The target is the ATP-dependent Clp protease adaptor ClpS from Planctomycetota, or possibly one domain of it: MSSHSPVTPTVPKEPRFVIPKDRSRPSSKEALPPWVVMLHDDEVNEMGFVCEVLCAVTALNLPTAFTVMLKAHRHGESVVTRTHREYGELLAERLIDEGLCVSLRKL

The starting binder is a nanobody (VHH): QVQLVESGGGLVQPGGSLRLSCAASRSILSRYAVGWYRQAPGKERESVASHLIDSLIYYADSVKGRFTISRDNAKNTVYLQMNSLKPEDTAVYYCTTINLETIETSWGQGTQVTVSS

Here is the predicted structure of the unmutated complex.
Amino acid sequence: MSSHSPVTPTVPKEPRFVIPKDRSRPSSKEALPPWVVMLHDDEVNEMGFVCEVLCAVTALNLPTAFTVMLKAHRHGESVVTRTHREYGELLAERLIDEGLCVSLRKL
Amino acid sequence: QVQLVESGGGLVQPGGSLRLSCAASRSILSRYAVGWYRQAPGKERESVASHLIDSLIYYADSVKGRFTISRDNAKNTVYLQMNSLKPEDTAVYYCTTINLETIETSWGQGTQVTVSS
Repeated sequence: MSSHSPVTPTVPKEPRFVIPKDRSRPSSKEALPPWVVMLHDDEVNEMGFVCEVLCAVTALNLPTAFTVMLKAHRHGESVVTRTHREYGELLAERLIDEGLCVSLRKL
Repeated sequence: QVQLVESGGGLVQPGGSLRLSCAASRSILSRYAVGWYRQAPGKERESVASHLIDSLIYYADSVKGRFTISRDNAKNTVYLQMNSLKPEDTAVYYCTTINLETIETSWGQGTQVTVSS
């Protein structure tokens, strides 16, 4: 059970300031970045190779990369990561250079 | 649907060893990726070790050299041998499987490991 709320300071003793939580919109503070790098199924690359490339280019660990690869294989596509446009473009370029089928999509 | 039951957890002193076992309800080890996750209080669940396919085996950096995942197909059981245990290894450990054809994931109920002086 998380707490949004307690706020505001009061008076002269000092605990650390706690930012008041608006009880309204769920911005868990931040909206997620609007771009996604998508891995698409392909019939050329072996599963182990796909996982190795994902780990080498992105911050994914091997079991996560494996799940991304398996979902792409099974469902046609899978989200690799959500990020901002420029970094997403860099990741997609590097993944494509290694032979993966990848796109960048704005949500 | 695969059911998984972990055992072998307990209280152990730093430097000690434990072997966790995970019994699967059916013969699945050759068609499934298997793994162990752990969750310490107040932390997110993390992957500890996985045997994904063929020779693709993963260990978290914090456990490399100390933990070994293995499986015994005859007993339909997955193991996690944990050596040189540290207080930081204290967590609930979960066995997992992923069906390689359907992506269906199964989790055990978890077994507590506590490393304390």

The site is mostly helical. It comprises the target's M47, C51, L62, P63, F66, T67, L70, K71, R74 and H75, along with N61 in a loop. Numbering runs sequentially along each chain and follows no antibody scheme. Every structure and binding effect described here is a computed prediction, and none has been measured. Each round alters the reference, meaning the best design so far, which at first is the starting nanobody.

How does L52Q, in the binder's CDR2, compare with the reference? It is predicted to fall far short. L52 lies against the target's L62 and F66, and with glutamine there the model finds no convincing way to dock the binder. A polar amide is probably a poor partner for these two hydrophobic side chains. The leucine stays.

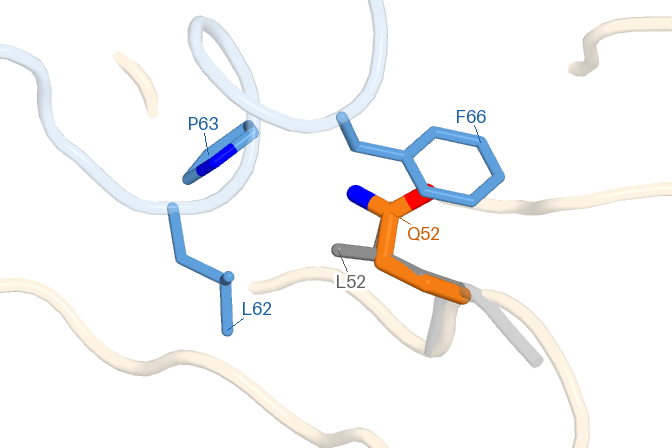
L52Q is overlaid on the earlier pose near the target's L62, P63 and F66, with the old side chain gray, the new one orange and target residues blue. In every panel, a dashed line is a polar contact in that particular model; the text follows the consensus of the predictions, so the two can differ.

Which way do S50T and Y58F, both in CDR2, shift affinity? Predicted affinity drops steeply. In the reference, S50 grazes the target's P63, while Y58 rests on N61, L62 and P63. The variant has no dependable pose. Threonine adds a methyl group and phenylalanine removes a hydroxyl, but either could be responsible, and both are discarded.

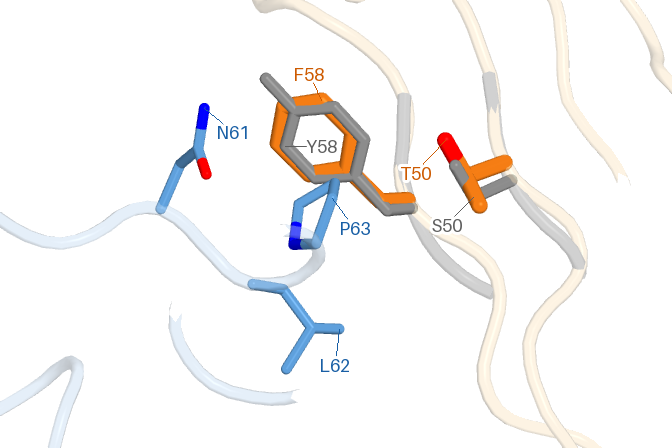
S50T and Y58F are shown with the target's N61, L62 and P63.

Does binding survive L52Y and Y58L intact? No, it is predicted to weaken greatly. These CDR2 positions together cover the target's N61, L62, P63 and F66, and the altered binder cannot be placed reliably. A larger side chain may crowd position 52, or losing the ring may leave position 58 short of its partners. The two effects cannot be separated, and the reference stands.

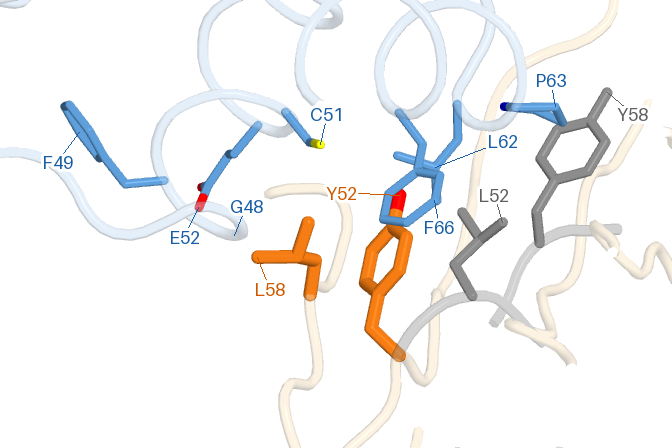
L52Y and Y58L appear with target residues including C51, L62, P63 and F66.

Would I53M with I103K count as affinity maturation? No, the pair is expected to erode affinity severely. I53 in CDR2 touches the target's F66, and I103 in CDR3 lies against L70, K71 and R74. No trustworthy pose remains after the substitutions. Lysine would bring a positive charge close to K71 and R74, which might repel it, but the flexible methionine could also contribute. Neither is kept.

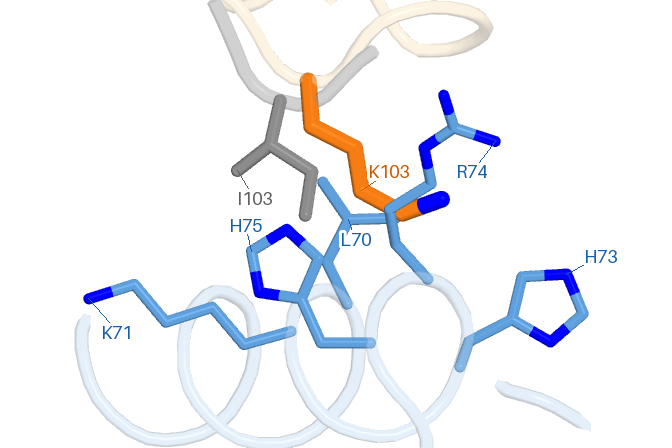
I103K is overlaid on the earlier pose beside the target's L70, K71, R74 and H75.

How does D54P in CDR2 measure up to the reference? It probably outperforms it. Neither aspartate nor proline makes a lasting contact with the target here, but the binder's nearby L56 gains one with the target's G48. Proline restricts the backbone, so it may hold the loop in a shape that suits the site, though removing the charge could matter too. This design becomes the reference.

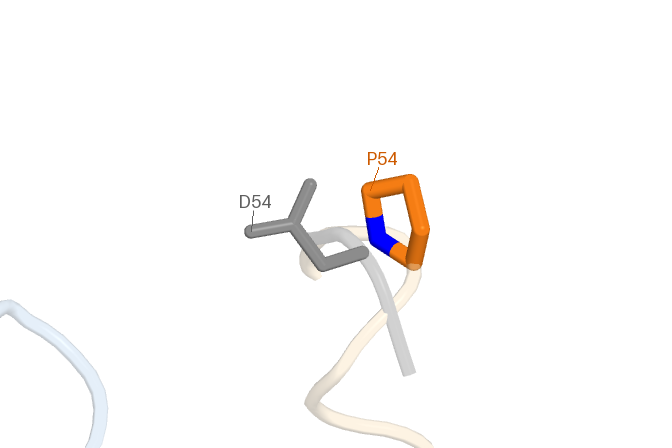
D54P is shown with no target residue close enough to draw.

In which direction does R31K in CDR1 move affinity? Neither, as predicted affinity is about unchanged. Arginine has no consistent contact with the target, and lysine makes none either. Exchanging one positive side chain for another at such a position plausibly matters little. R31 is retained.

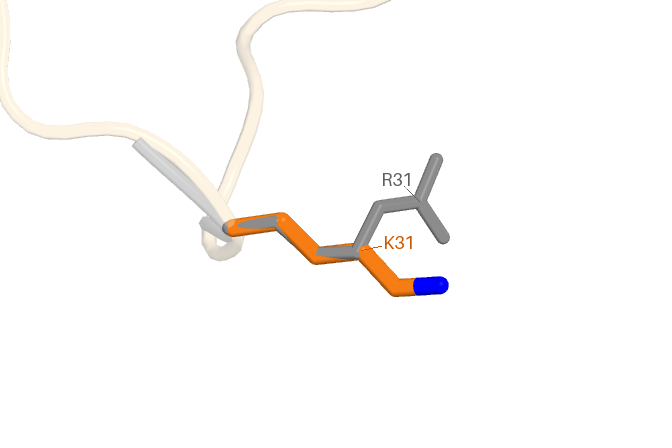
R31K is shown with no target residue within drawing range.

Is binding preserved after I103W in CDR3? No, the prediction is much weaker binding. I103 sits against the target's L70, K71, R74 and H75, whereas the tryptophan variant has no credible docked position. Tryptophan is also hydrophobic, so the likely trouble is that its broad, rigid rings do not fit among these residues. The substitution is dropped.

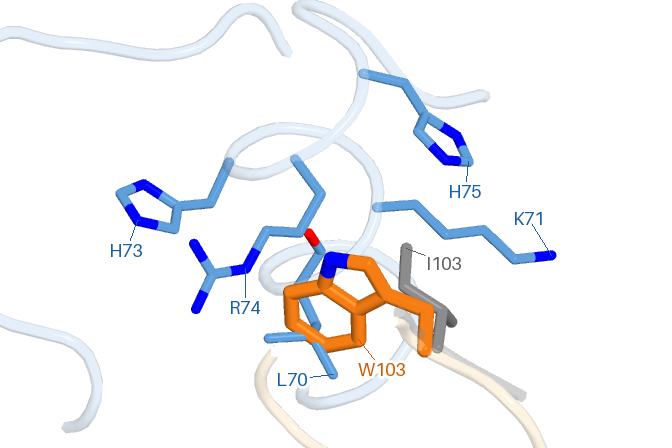
I103W is superimposed on the earlier pose near the target's L70, K71, R74 and H75.

Is I98V in CDR3 an affinity-maturing substitution? No, it lowers predicted affinity. I98 brushes the target's T67 and L70, while valine, one carbon smaller, only just reaches L70. The binder's I103 also loses its contact with H75. This suggests that a lightly touching residue can still fill useful space and support its neighbors. Isoleucine stays.

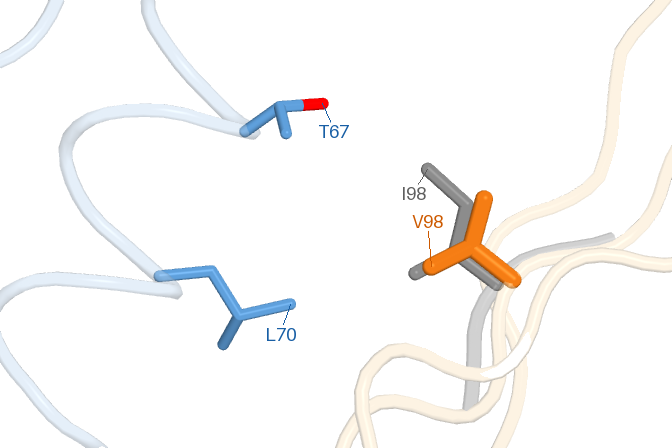
I98V is shown beside the target's T67 and L70.

How does L56Y in CDR2 fare against the reference? It is predicted to do far worse. L56 nestles against the target's G48, C51, L62 and F66, and tyrosine leaves the docking unresolved. That largely nonpolar patch may have no room for a longer aromatic side chain tipped with a hydroxyl. L56 is kept.

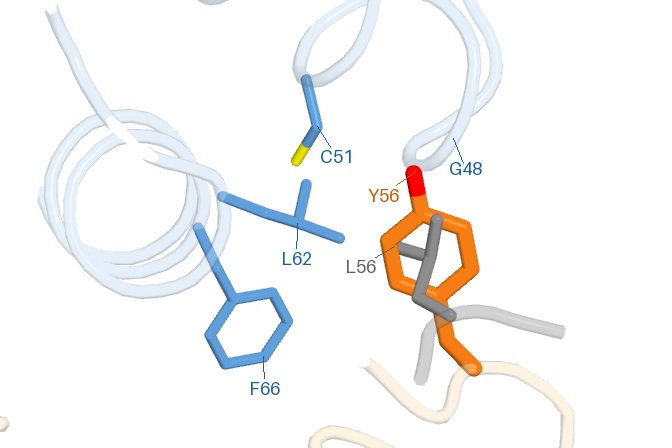
L56Y appears with the target's G48, C51, L62 and F66.

Where do L100D and I103T, both in CDR3, take affinity? Downward, according to the prediction. L100 touches the target's F66 and forms a backbone hydrogen bond with R74. Aspartate keeps that bond, which needs no particular side chain, but gives up F66. T103 still meets L70, K71 and R74, but no longer H75.

Elsewhere, the binder's A33 gains contact with F66, while L56 loses F66 and Y58 loses N61. Making both positions more polar probably costs hydrophobic packing, though the share of each is unknown. The reference is unchanged.

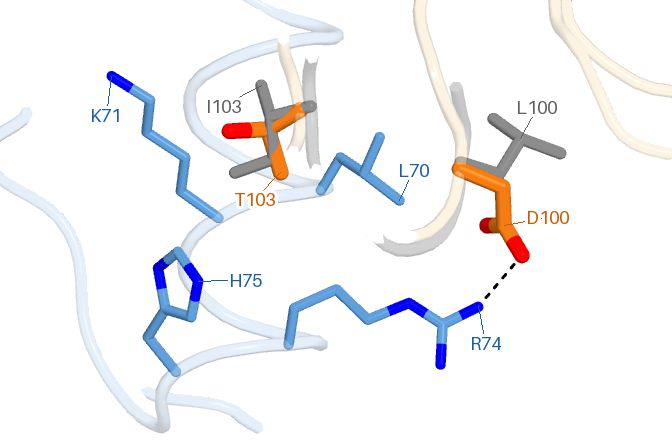
L100D and I103T are shown near the target's L70, K71, R74 and H75, with the old binder overlaid on the new pose.

Does binding come through L52I in CDR2 intact? No, a large loss is predicted. Leucine's contacts with the target's L62 and F66 give way to a complex that cannot be modelled with confidence. Isoleucine has the same size and similar hydrophobicity, but branches closer to the backbone. Together with the glutamine and tyrosine variants, this suggests that position 52 depends on leucine's particular shape, and the leucine remains.

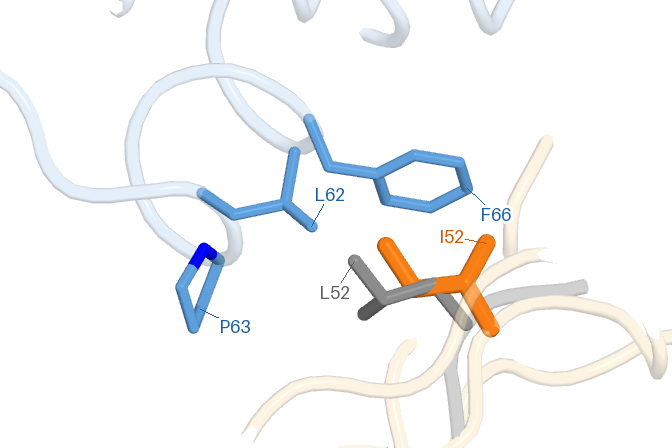
L52I is overlaid on the earlier pose beside the target's L62, P63 and F66.

Would I103V in CDR3 mature affinity? Yes, predicted affinity improves. Valine touches the same target residues as isoleucine, L70, K71, R74 and H75, so the contacts alone do not explain the gain. A compact nonpolar side chain may simply fit more easily. That would agree with the poorer results for bulky tryptophan and for the pairs containing lysine or threonine. V103 joins P54 in the new reference.

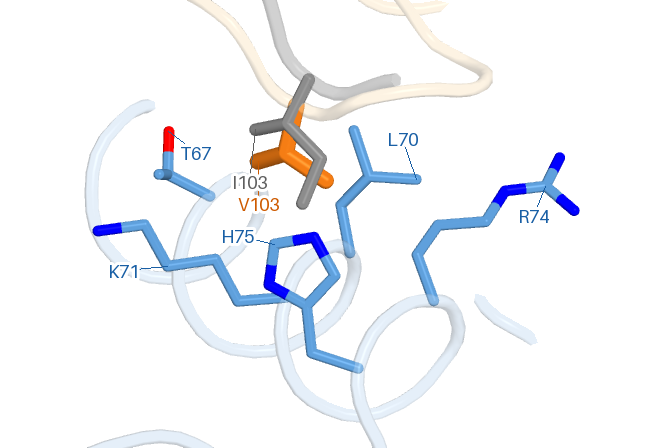
I103V is shown with the target's T67, L70, K71, R74 and H75.

How does I53L in CDR2 compare with the reference? It probably matches it. Both side chains lie against the target's F66, so this position appears to accept either branching pattern, unlike its neighbor at 52. With no clear advantage, the substitution is not adopted in this round.

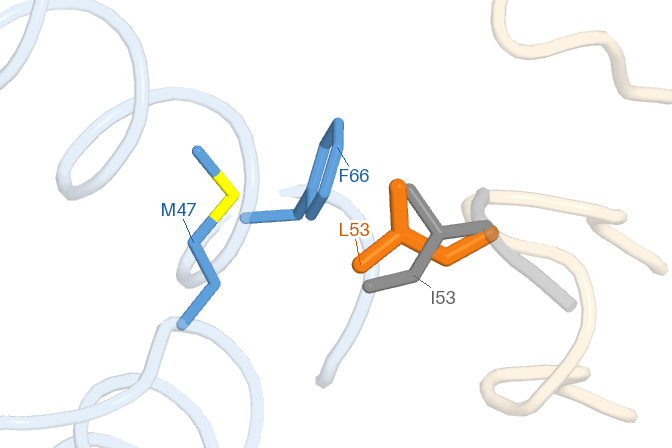
I53L appears near the target's M47 and F66, with the old binder overlaid on the new pose.

Which way does affinity go with I28P in CDR1 and I53L in CDR2 together? It likely rises. Position 28 has no persistent target contact before or after, and position 53 stays on the target's F66. The binder's A33 gains contact with F66, L56 trades F66 for C51, and L52 loses a contact with P63.

Since I53L alone was about neutral, the comparison points to the proline, at least in the presence of L53. It may steady CDR1 and adjust how the loops settle on the target. Both substitutions enter the reference.

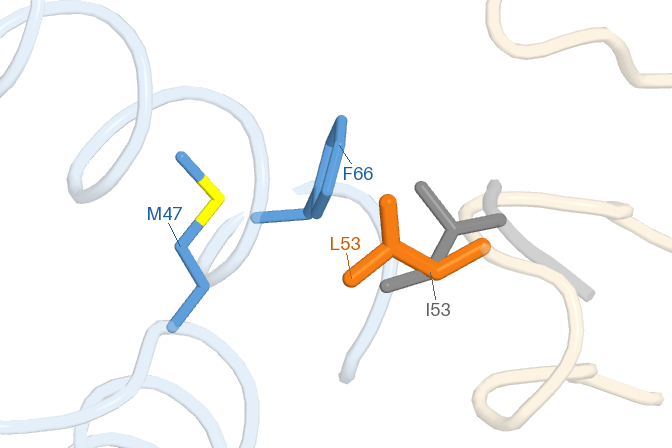
I53L is shown beside the target's M47 and F66.

Does binding hold up under I98L in CDR3? Yes, it is predicted to stay about the same. Isoleucine only skims the target's F66, T67 and L70, and leucine presses more fully against them. Meanwhile the binder's L52 regains P63 and L56 regains F66, but A33 loses F66 and L56 loses C51. These exchanges may cancel out, so fuller contact at one position need not improve the whole design. I98 stays.

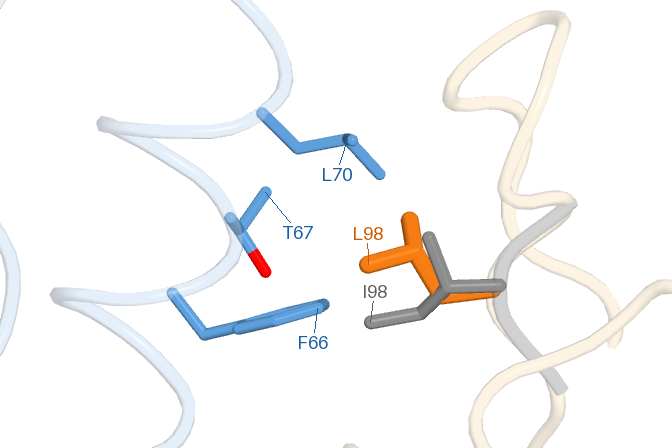
I98L appears with the target's F66, T67 and L70.

Does S55N in CDR2 amount to affinity maturation? No, computed affinity stays roughly flat. Neither serine nor asparagine engages the target consistently, and one small polar residue seems to serve as well as the other. S55 is retained.

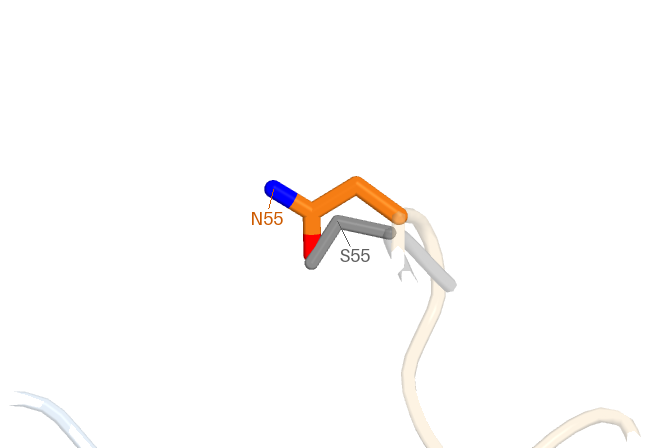
S55N is shown with no target residue near enough to include.

The best design overall carries I28P, I53L, D54P and I103V. It is predicted to bind far better than the starting nanobody, and its interface is modelled with confidence. Its sequence is: QVQLVESGGGLVQPGGSLRLSCAASRSPLSRYAVGWYRQAPGKERESVASHLLPSLIYYADSVKGRFTISRDNAKNTVYLQMNSLKPEDTAVYYCTTINLETVETSWGQGTQVTVSS

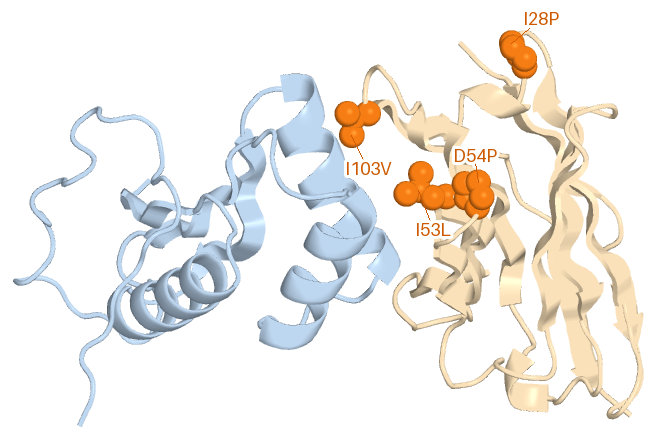
The whole final complex is shown with the target pale blue, the binder pale orange and the side chains that differ from the start as orange spheres.

The predictions favor a binder that covers the target's L62 and F66 with well-fitted hydrophobic side chains. The binder's A33, L52, L53 and L100 gather around F66, L52 and L56 meet L62, and L56 also reaches C51. Leucine is preferred at 52 and 56, while 53 accepts leucine or isoleucine. Y58 spans N61, L62 and P63 and is worth keeping, although it was only ever replaced alongside another residue.

Against the target's L70, K71, R74 and H75, the predictions favor a small nonpolar valine at binder position 103. Position 98 does better with isoleucine or leucine than with valine. R74 also forms a hydrogen bond with the backbone of the binder's L100 and a salt bridge with E101, whose contribution was not tested. Away from direct contact, prolines at 28 and 54 are favored, and conservative exchanges at 31 and 55 make little difference. The changes to avoid are large aromatics at 56 or 103, even a subtle reshaping of L52, and polar or charged replacements for the hydrophobic contact residues.